Student: The target is a DUF5678 domain-containing protein, with this sequence: MYDNNKQLERMPINLRDQILKSQISYYQGLICKHQQNVEIYLNQPVGIGEHPDVMAAIESQLDEISKAHERIEVINHYFLNR

The starting design is a 69-residue minibinder: MNRSSRRQIRRKLIRLLKRLLRELIKLLKDEKEGDEEELKALAQILQIIVRFLMELLREETERTLSELS

Computed backbone of the complex, before any changes:
């Protein structure tokens, strides 16, 4: 079944692009989710000096955004040469 | 300026804004309660910068997705 092994090594470009697009879309979805959480925290009526837990929550959401963005960067750098 | 240089500048801007946001959060955590107007102004600046960063991230991702056609 040598011919079947060659087909696996030469994945069609449409399938490769679908996989990469799906992964980027997934991480973009995570970014959007965490961005919405940041917007919620920023729109709350707050005395900043009395709500350090709101600032910690924003920082946590920004860390999650940064992590998901790094994964998109990996796809760009190693799979798209960008 | 070519496409690769423009993309590199946008990525550098994203990194800069992430660092700026972290520093602004530190300032807001360290501020005393006694100057409410200054704290409100800092929070408004933070909000503007967060929204700008989120727009840059969304635009970069949408461009990458469009190039995968």
């Amino acid at each position: 079944m040598y011919d079947n092994n060659k087909q696996l090594e030469r994945m069609p470009i449409n399938l490769r692009d679908q996989i990469l697009k799906s992964q980027i879309s997934y991480y973009q979805g995570l970014i959007c989710k965490h961005q919405q959480n940041v917007e919620i925290y920023l729109n709350q009526p707050v005395g900043i000096g009395e709500h350090p837990d709101v600032m910690a929550a924003i920082e946590s959401q920004l860390d999650e955004i940064s992590k998901a963005h790094e994964r998109i960067e990996v796809i760009n750098h190693y799979f798209l040469n960008r | 300026m070519n496409r690769s240089s423009r993309r590199q500048i946008r990525r550098k801007l994203i990194r800069l804004l992430k660092r700026l946001l972290r520093e602004l959060i530190k300032l807001l955590k360290d501020e005393k309660e006694g100057d409410e107007e200054e704290l409100k102004a800092l929070a408004q600046i933070l909000q503007i910068i967060v929204r700008f960063l989120m727009e840059l991230l969304r635009e970069e991702t949408e461009r990458t997705l469009s190039e995968l056609s």

How does it sit on the target?

Tutor: It lays two helices against a mostly helical surface. Every structure and binding change here is computed by a model, not measured.

On binder helix 1, I14, L21, I25 and L28 rest against target H69, L62, E59 and M55, respectively. Binder K18 hydrogen-bonds to target S66 and H69, while R22 and K29 form salt bridges with target D63 and E59.

On binder helix 2, Q47 and V50 meet target L42, R51 pairs with target E39, and M54 lies against target Q35 and I65. Farther along, binder L57, T61 and T64 reach target H69, Q28 and N76. Binder L65 covers target I24, E67 pairs with target R82, and L68 contacts target K21 and L80.

Student: Call the best design so far the template. What happens when the binder takes the substitutions R22M and L68A?

Tutor: Predicted binding is reduced, so the starting design stays the template. Methionine cannot keep the salt bridge to target D63, and alanine lacks the leucine's reach toward target K21 and L80. Either loss could matter, but the mutant cannot be placed reliably, so its contacts are unknown.

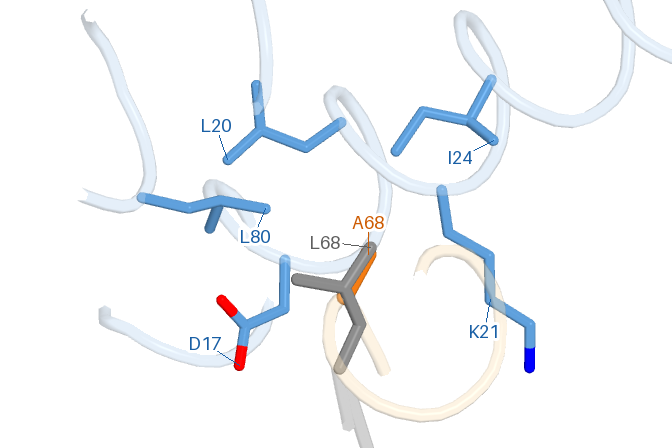
Binder L68A, overlaid on the earlier pose, with the old side chain gray, the new one orange, and target D17, L20, K21, I24 and L80 blue. Dashes in these pictures mark polar contacts in a single prediction; a bond that most other predictions lack is treated as absent in the text.

Student: What about L21I with K32A?

Tutor: Predicted binding is greatly improved, and this mutant becomes the template. The contacts don't readily explain so large a gain. Binder I21 only grazes target L62, and in the loop A32 brushes target G49 and E50, where lysine had no steady partner. Binder Q47 gains a hydrogen bond to target E39, but A43 and V50 lose their packing against target I48 and L42. Neither substitution can be credited alone.

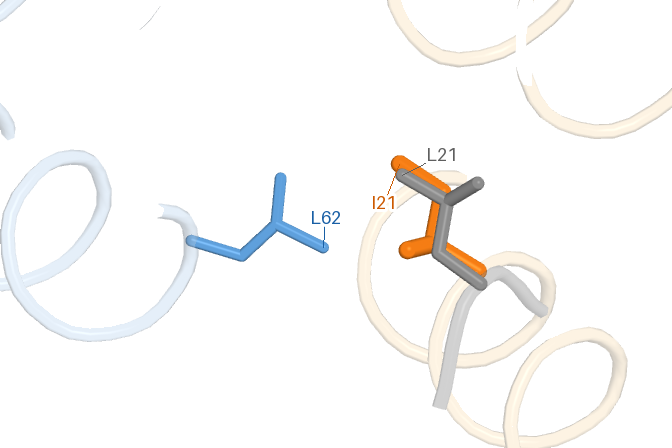
Binder L21I beside target L62.

Student: How do R7K and Q47K fare?

Tutor: Together they are predicted to be harmful. Binder K7 no longer sits against the like-charged target R82, which might relieve repulsion but also gives up packing. Binder K47 stays against target L42 and hydrogen-bonds to its backbone, yet loses the glutamine's bond to target E39. No salt bridge replaces it, despite the opposite charges.

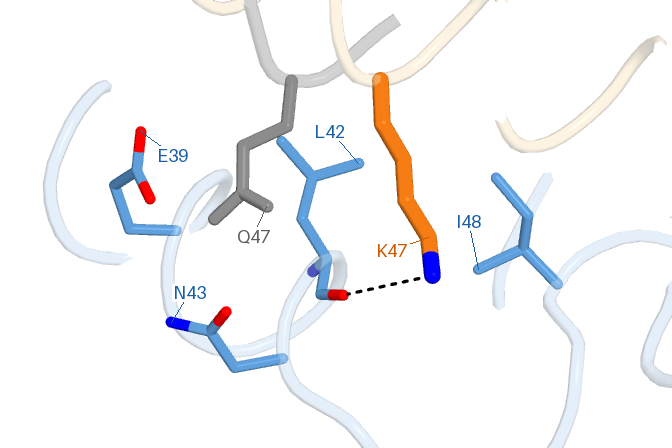
Binder Q47K among target E39, L42, N43 and I48.

Student: And Q47K paired with E60D?

Tutor: That mutant is predicted to be very harmful. Binder K47 again gives up target E39, this time bonding to target N43. Binder D60 hydrogen-bonds to target H69 but remains near the negative target E73, and T61 loses its bond to target Q28. The shared Q47K is a suspect, though neither mutant isolates it.

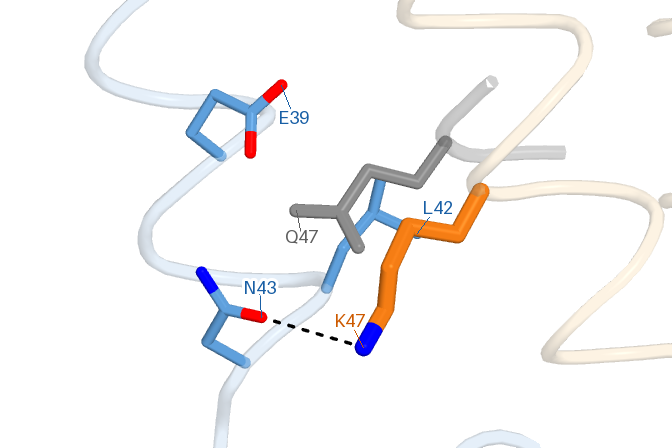
Binder Q47K with target E39, L42 and N43.

Student: Suppose helix 2 takes L39Y and T61H.

Tutor: Predicted binding is essentially unchanged, and the template stays. Binder L39 only skims target G49, whereas tyrosine lies against target H51 and M55. Binder H61 adds contact with target I24 but lacks the threonine's hydrogen bond to target Q28, and I25 leaves target M55. The gains and losses may cancel.

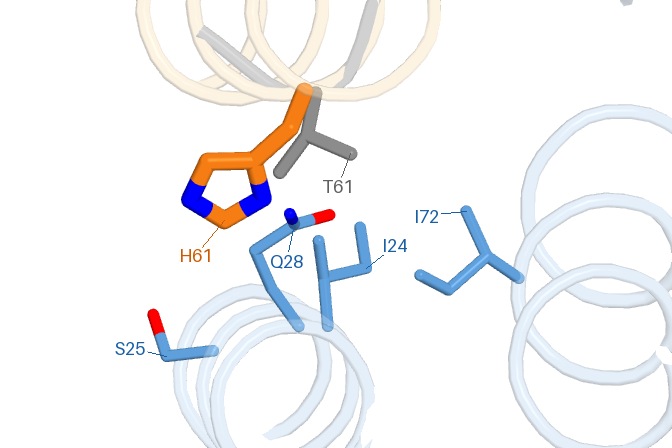
Binder T61H near target I24, S25, Q28 and I72.

Student: What do R7N and L28F do?

Tutor: They are predicted to be harmless, with no gain to carry forward. Binder N7 drops the contact with target R82. The larger F28 keeps the leucine's contact with target M55 and extends to target I48, so this hydrophobic patch seems to have room for a ring.

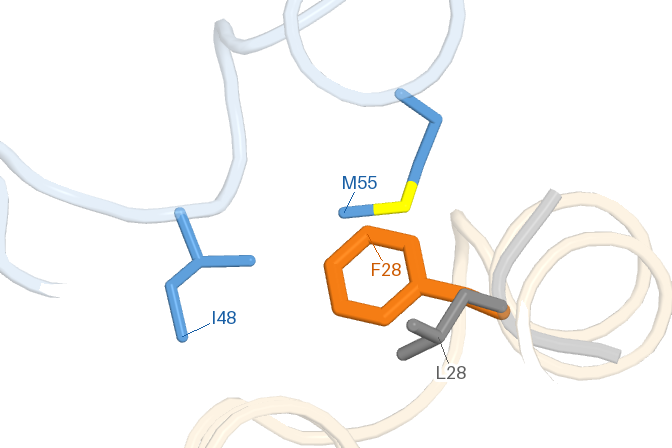
Binder L28F beside target I48 and M55.

Student: What about V50N alone?

Tutor: It is predicted to be helpful and joins the template. Valine at this helix 2 position makes only glancing contact with target V38 and L62, while asparagine hydrogen-bonds to target Q35. Side-chain amides can both donate and accept hydrogen bonds, so the likely benefit is trading an underused hydrophobic group for a matched polar one.

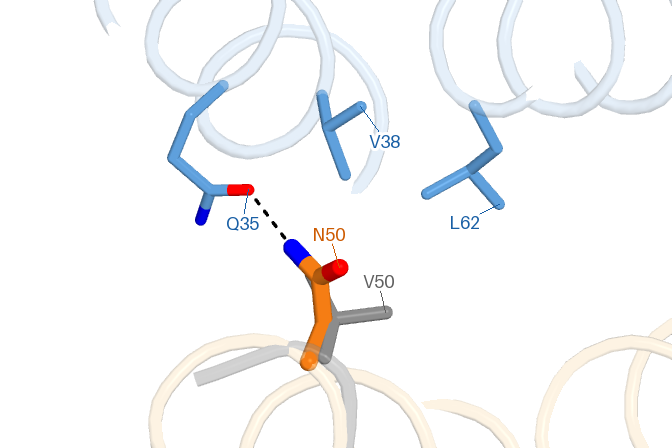
Binder V50N with target Q35, V38 and L62.

Student: How does that template respond to I14F and S69G?

Tutor: Predicted binding is reduced. Binder F14 lies more fully against target H69 than isoleucine does, while the terminal residue just brushes target K21 either way. Elsewhere, binder R7 and K29 gain packing, but I25 loses target L62. The ring may unsettle helix 1, although the flexible glycine could also contribute.

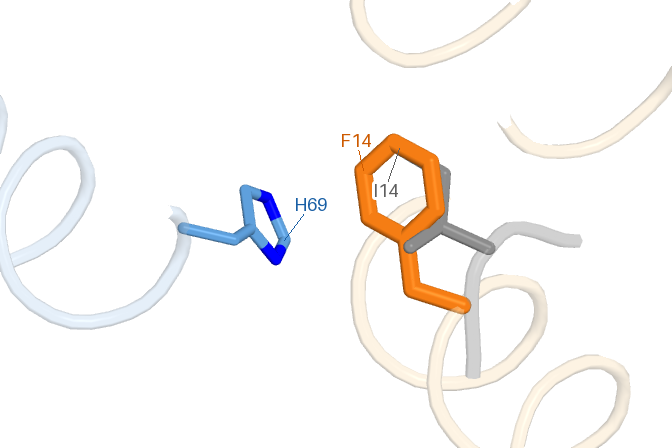
Binder I14F beside target H69.

Student: What does E60D do by itself?

Tutor: It is predicted to be harmful. Aspartate is one methylene shorter, and here it loses the glutamate's hydrogen bond to target H69. It escapes the like charge of target E73, but binder I25, Q47 and L57 lose packing against target L62, E39 and I31. Since D60 does bond to that histidine in the earlier paired mutant, the cost may involve the wider fit as well as reach.

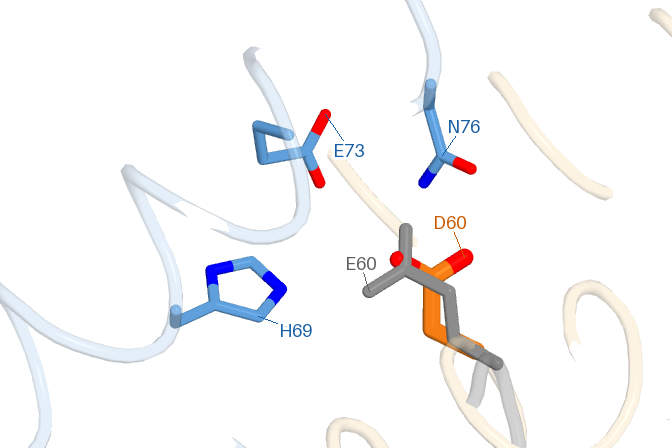
Binder E60D near target H69, E73 and N76.

Student: And K18Y with I25N, on helix 1?

Tutor: Predicted binding is sharply reduced. Tyrosine leans on target H69 without the lysine's hydrogen bonds to target S66 and H69. Binder I25 spans target M55, E59 and L62, whereas the polar asparagine keeps only the last. The binder shifts, and its N50 and E60 lose their bonds to target Q35 and H69, so the disturbance reaches the other helix.

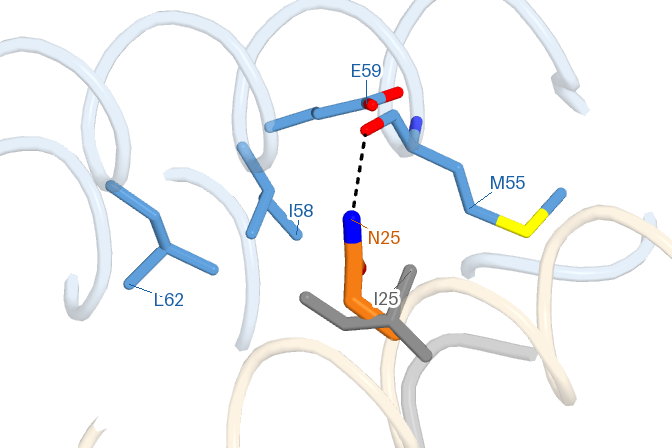
Binder I25N among target M55, I58, E59 and L62.

Student: What happens with L17M?

Tutor: It is predicted to be harmless, leaving the template as it is. Neither side chain at this helix 1 position has a steady target contact, and swapping similar hydrophobic residues there plausibly changes little.

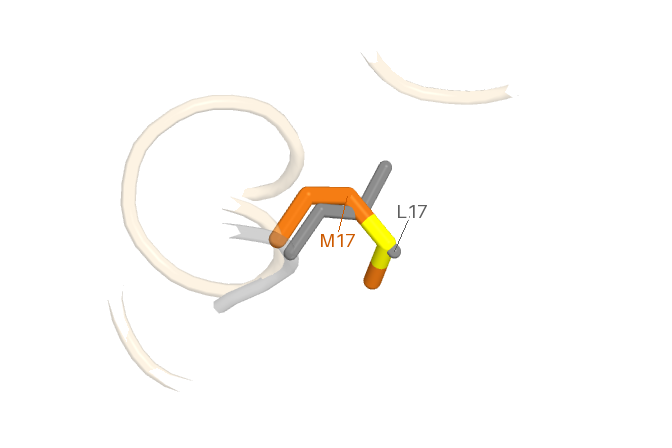
Binder L17M, with no target residue close enough to draw.

Student: How about R11Y and L65Y?

Tutor: The pair is predicted to be strongly harmful. Binder R11 grazes target R82, while Y11 settles against target E73. Binder Y65 keeps target K21 but loses the leucine's contact with target I24, and L57 comes off target I31. Losing that hydrophobic packing may outweigh the new contacts, though either tyrosine could be responsible.

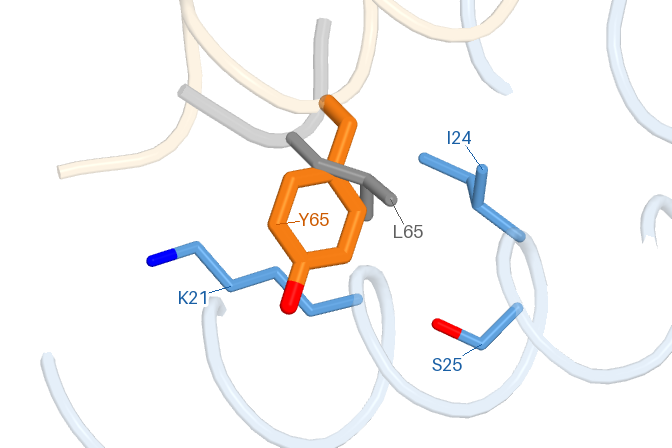
Binder L65Y beside target K21, I24 and S25.

Student: What if L65F comes with I21S?

Tutor: Predicted binding is greatly reduced. No dependable pose emerges, so only the old contacts offer clues. Small, polar serine would probably cover target L62 less well than isoleucine, and phenylalanine may fit target K21 and I24 less well than leucine. Both mutants with a ring at binder position 65 fare badly, but each carries another substitution.

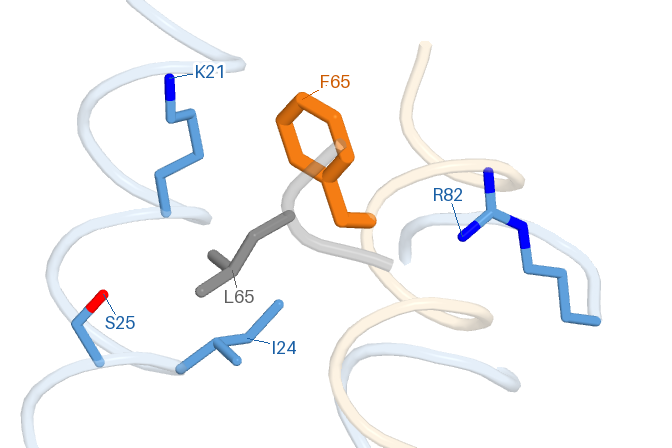
Binder L65F, overlaid on the earlier pose, with target K21, I24, S25 and R82.

Student: What comes of I25L and A32V?

Tutor: They are predicted to be harmful. Binder L25 keeps target E59 and L62 but trades target M55 for I58. In the loop, V32 rests on target P52, where alanine skims target G49 and E50. Binder L57 also loses target I31. Both positions stay hydrophobic, which suggests that branching or size matters.

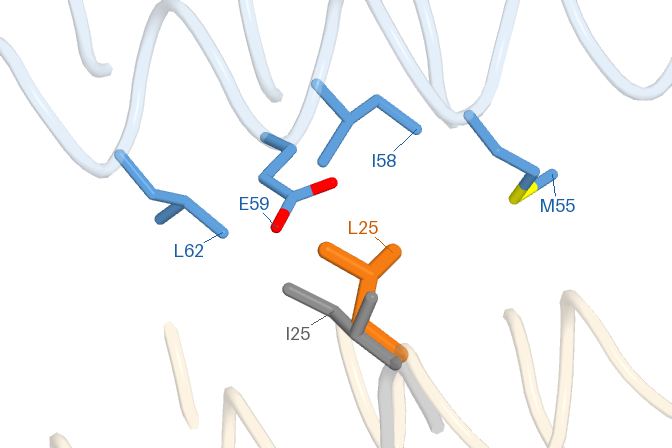
Binder I25L among target M55, I58, E59 and L62.

Student: And R10I?

Tutor: Predicted binding is much reduced. Arginine has no steady target partner, but isoleucine lands on target H69 and the pose shifts. Binder K18 loses its bond to that histidine, and I25 leaves target E59 and L62. A new hydrophobic spot on helix 1 may favor a different placement at the expense of established contacts.

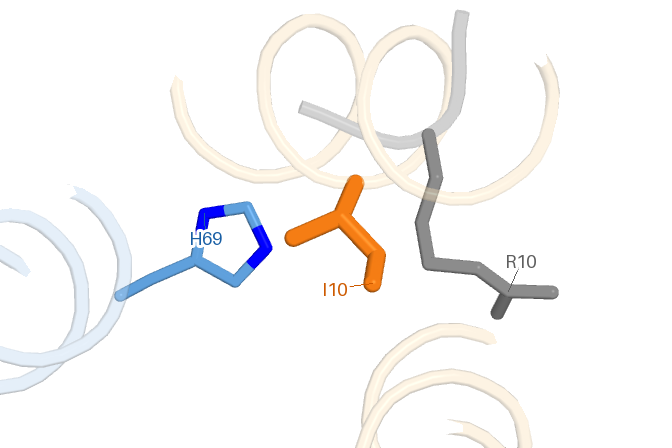
Binder R10I near target H69, with the old binder overlaid on the new pose.

Student: How does M54K fare?

Tutor: This substitution is predicted to be harmful. Methionine, midway along helix 2, lies against target Q35 and I65, and lysine keeps only the former. Binder N50 loses its hydrogen bond to target Q35, and L57 its contact with target I31. A charged tip probably suits this partly hydrophobic site poorly.

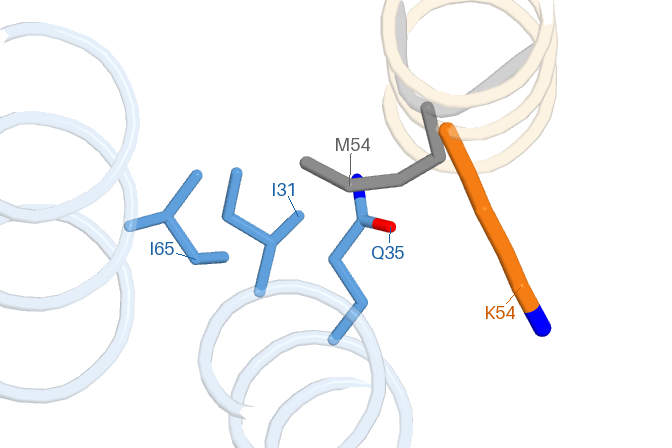
Binder M54K with target I31, Q35 and I65.

Student: What about I45Q?

Tutor: Predicted binding is reduced. Contacts don't explain it, since neither residue steadily touches the target. The isoleucine might support the binder's own fold, but that is conjecture.

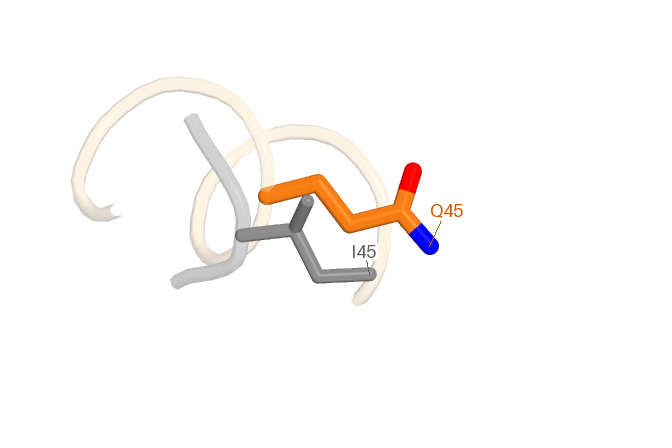
Binder I45Q, with no target residue near enough to show.

Student: And L57I together with T64I?

Tutor: Predicted binding is improved, and both enter the template. Binder I57 keeps target H69 but gives up target I31, so that contact appears dispensable. Binder I64 replaces the threonine's hydrogen bond to target N76 with packing against the same residue, and L39 gains contact with target I48. Helix 2 may seat better overall, but the two contributions can't be separated.

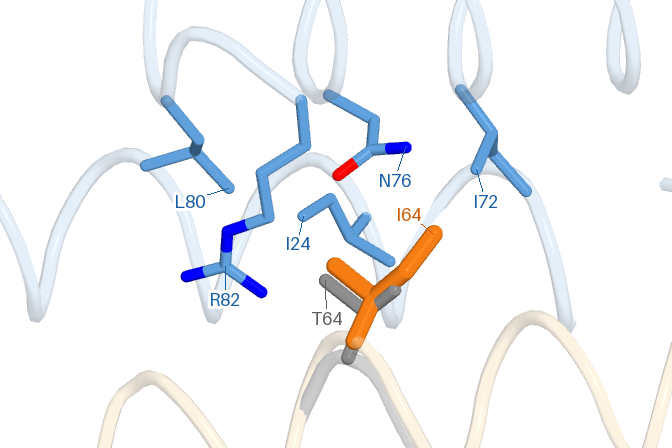
Binder T64I among target I24, I72, N76, L80 and R82.

Student: Which design is best overall?

Tutor: The one carrying L21I, K32A, V50N, L57I and T64I. Its predicted binding is greatly improved over the start, and its interface is modelled with confidence. Its sequence is: MNRSSRRQIRRKLIRLLKRLIRELIKLLKDEAEGDEEELKALAQILQIINRFLMELIREETERILSELS

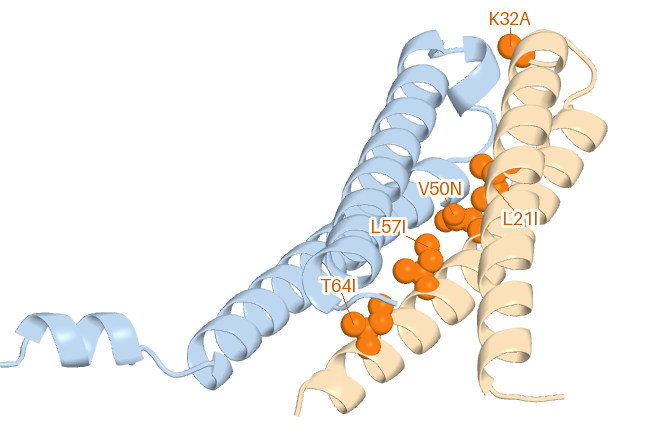
The final complex, with the target pale blue, the binder pale orange, and side chains that differ from the start as orange spheres.

Student: So what does this target want from a binder?

Tutor: The predictions favor hydrophobic packing along both helices, with well-matched polar partners alongside. On binder helix 1, that means isoleucine at 25 across target M55, E59 and L62, and leucine or phenylalanine at 28. Binder K18 bonds to target H69, and positive residues at 22 and 29 face target D63 and E59.

On helix 2, they favor amides at 47 and 50 for target E39 and Q35, methionine at 54 against target I65, and glutamate at 60 for target H69. Binder leucines 65 and 68 cover target K21, I24 and L80, while R51 and E67 supply salt bridges whose contribution is untested. Binder I21 with A32, and I57 with I64, are supported only as pairs.

The predictions disfavor lysine at binder position 54, aspartate at 60, isoleucine at 10 and glutamine at 45. Less certainly, because the evidence comes from paired substitutions, they argue against lysine at 47, rings at 14, 18 or 65, and replacing R22, I25 or L68. They tend not to reward an added contact that displaces the existing fit.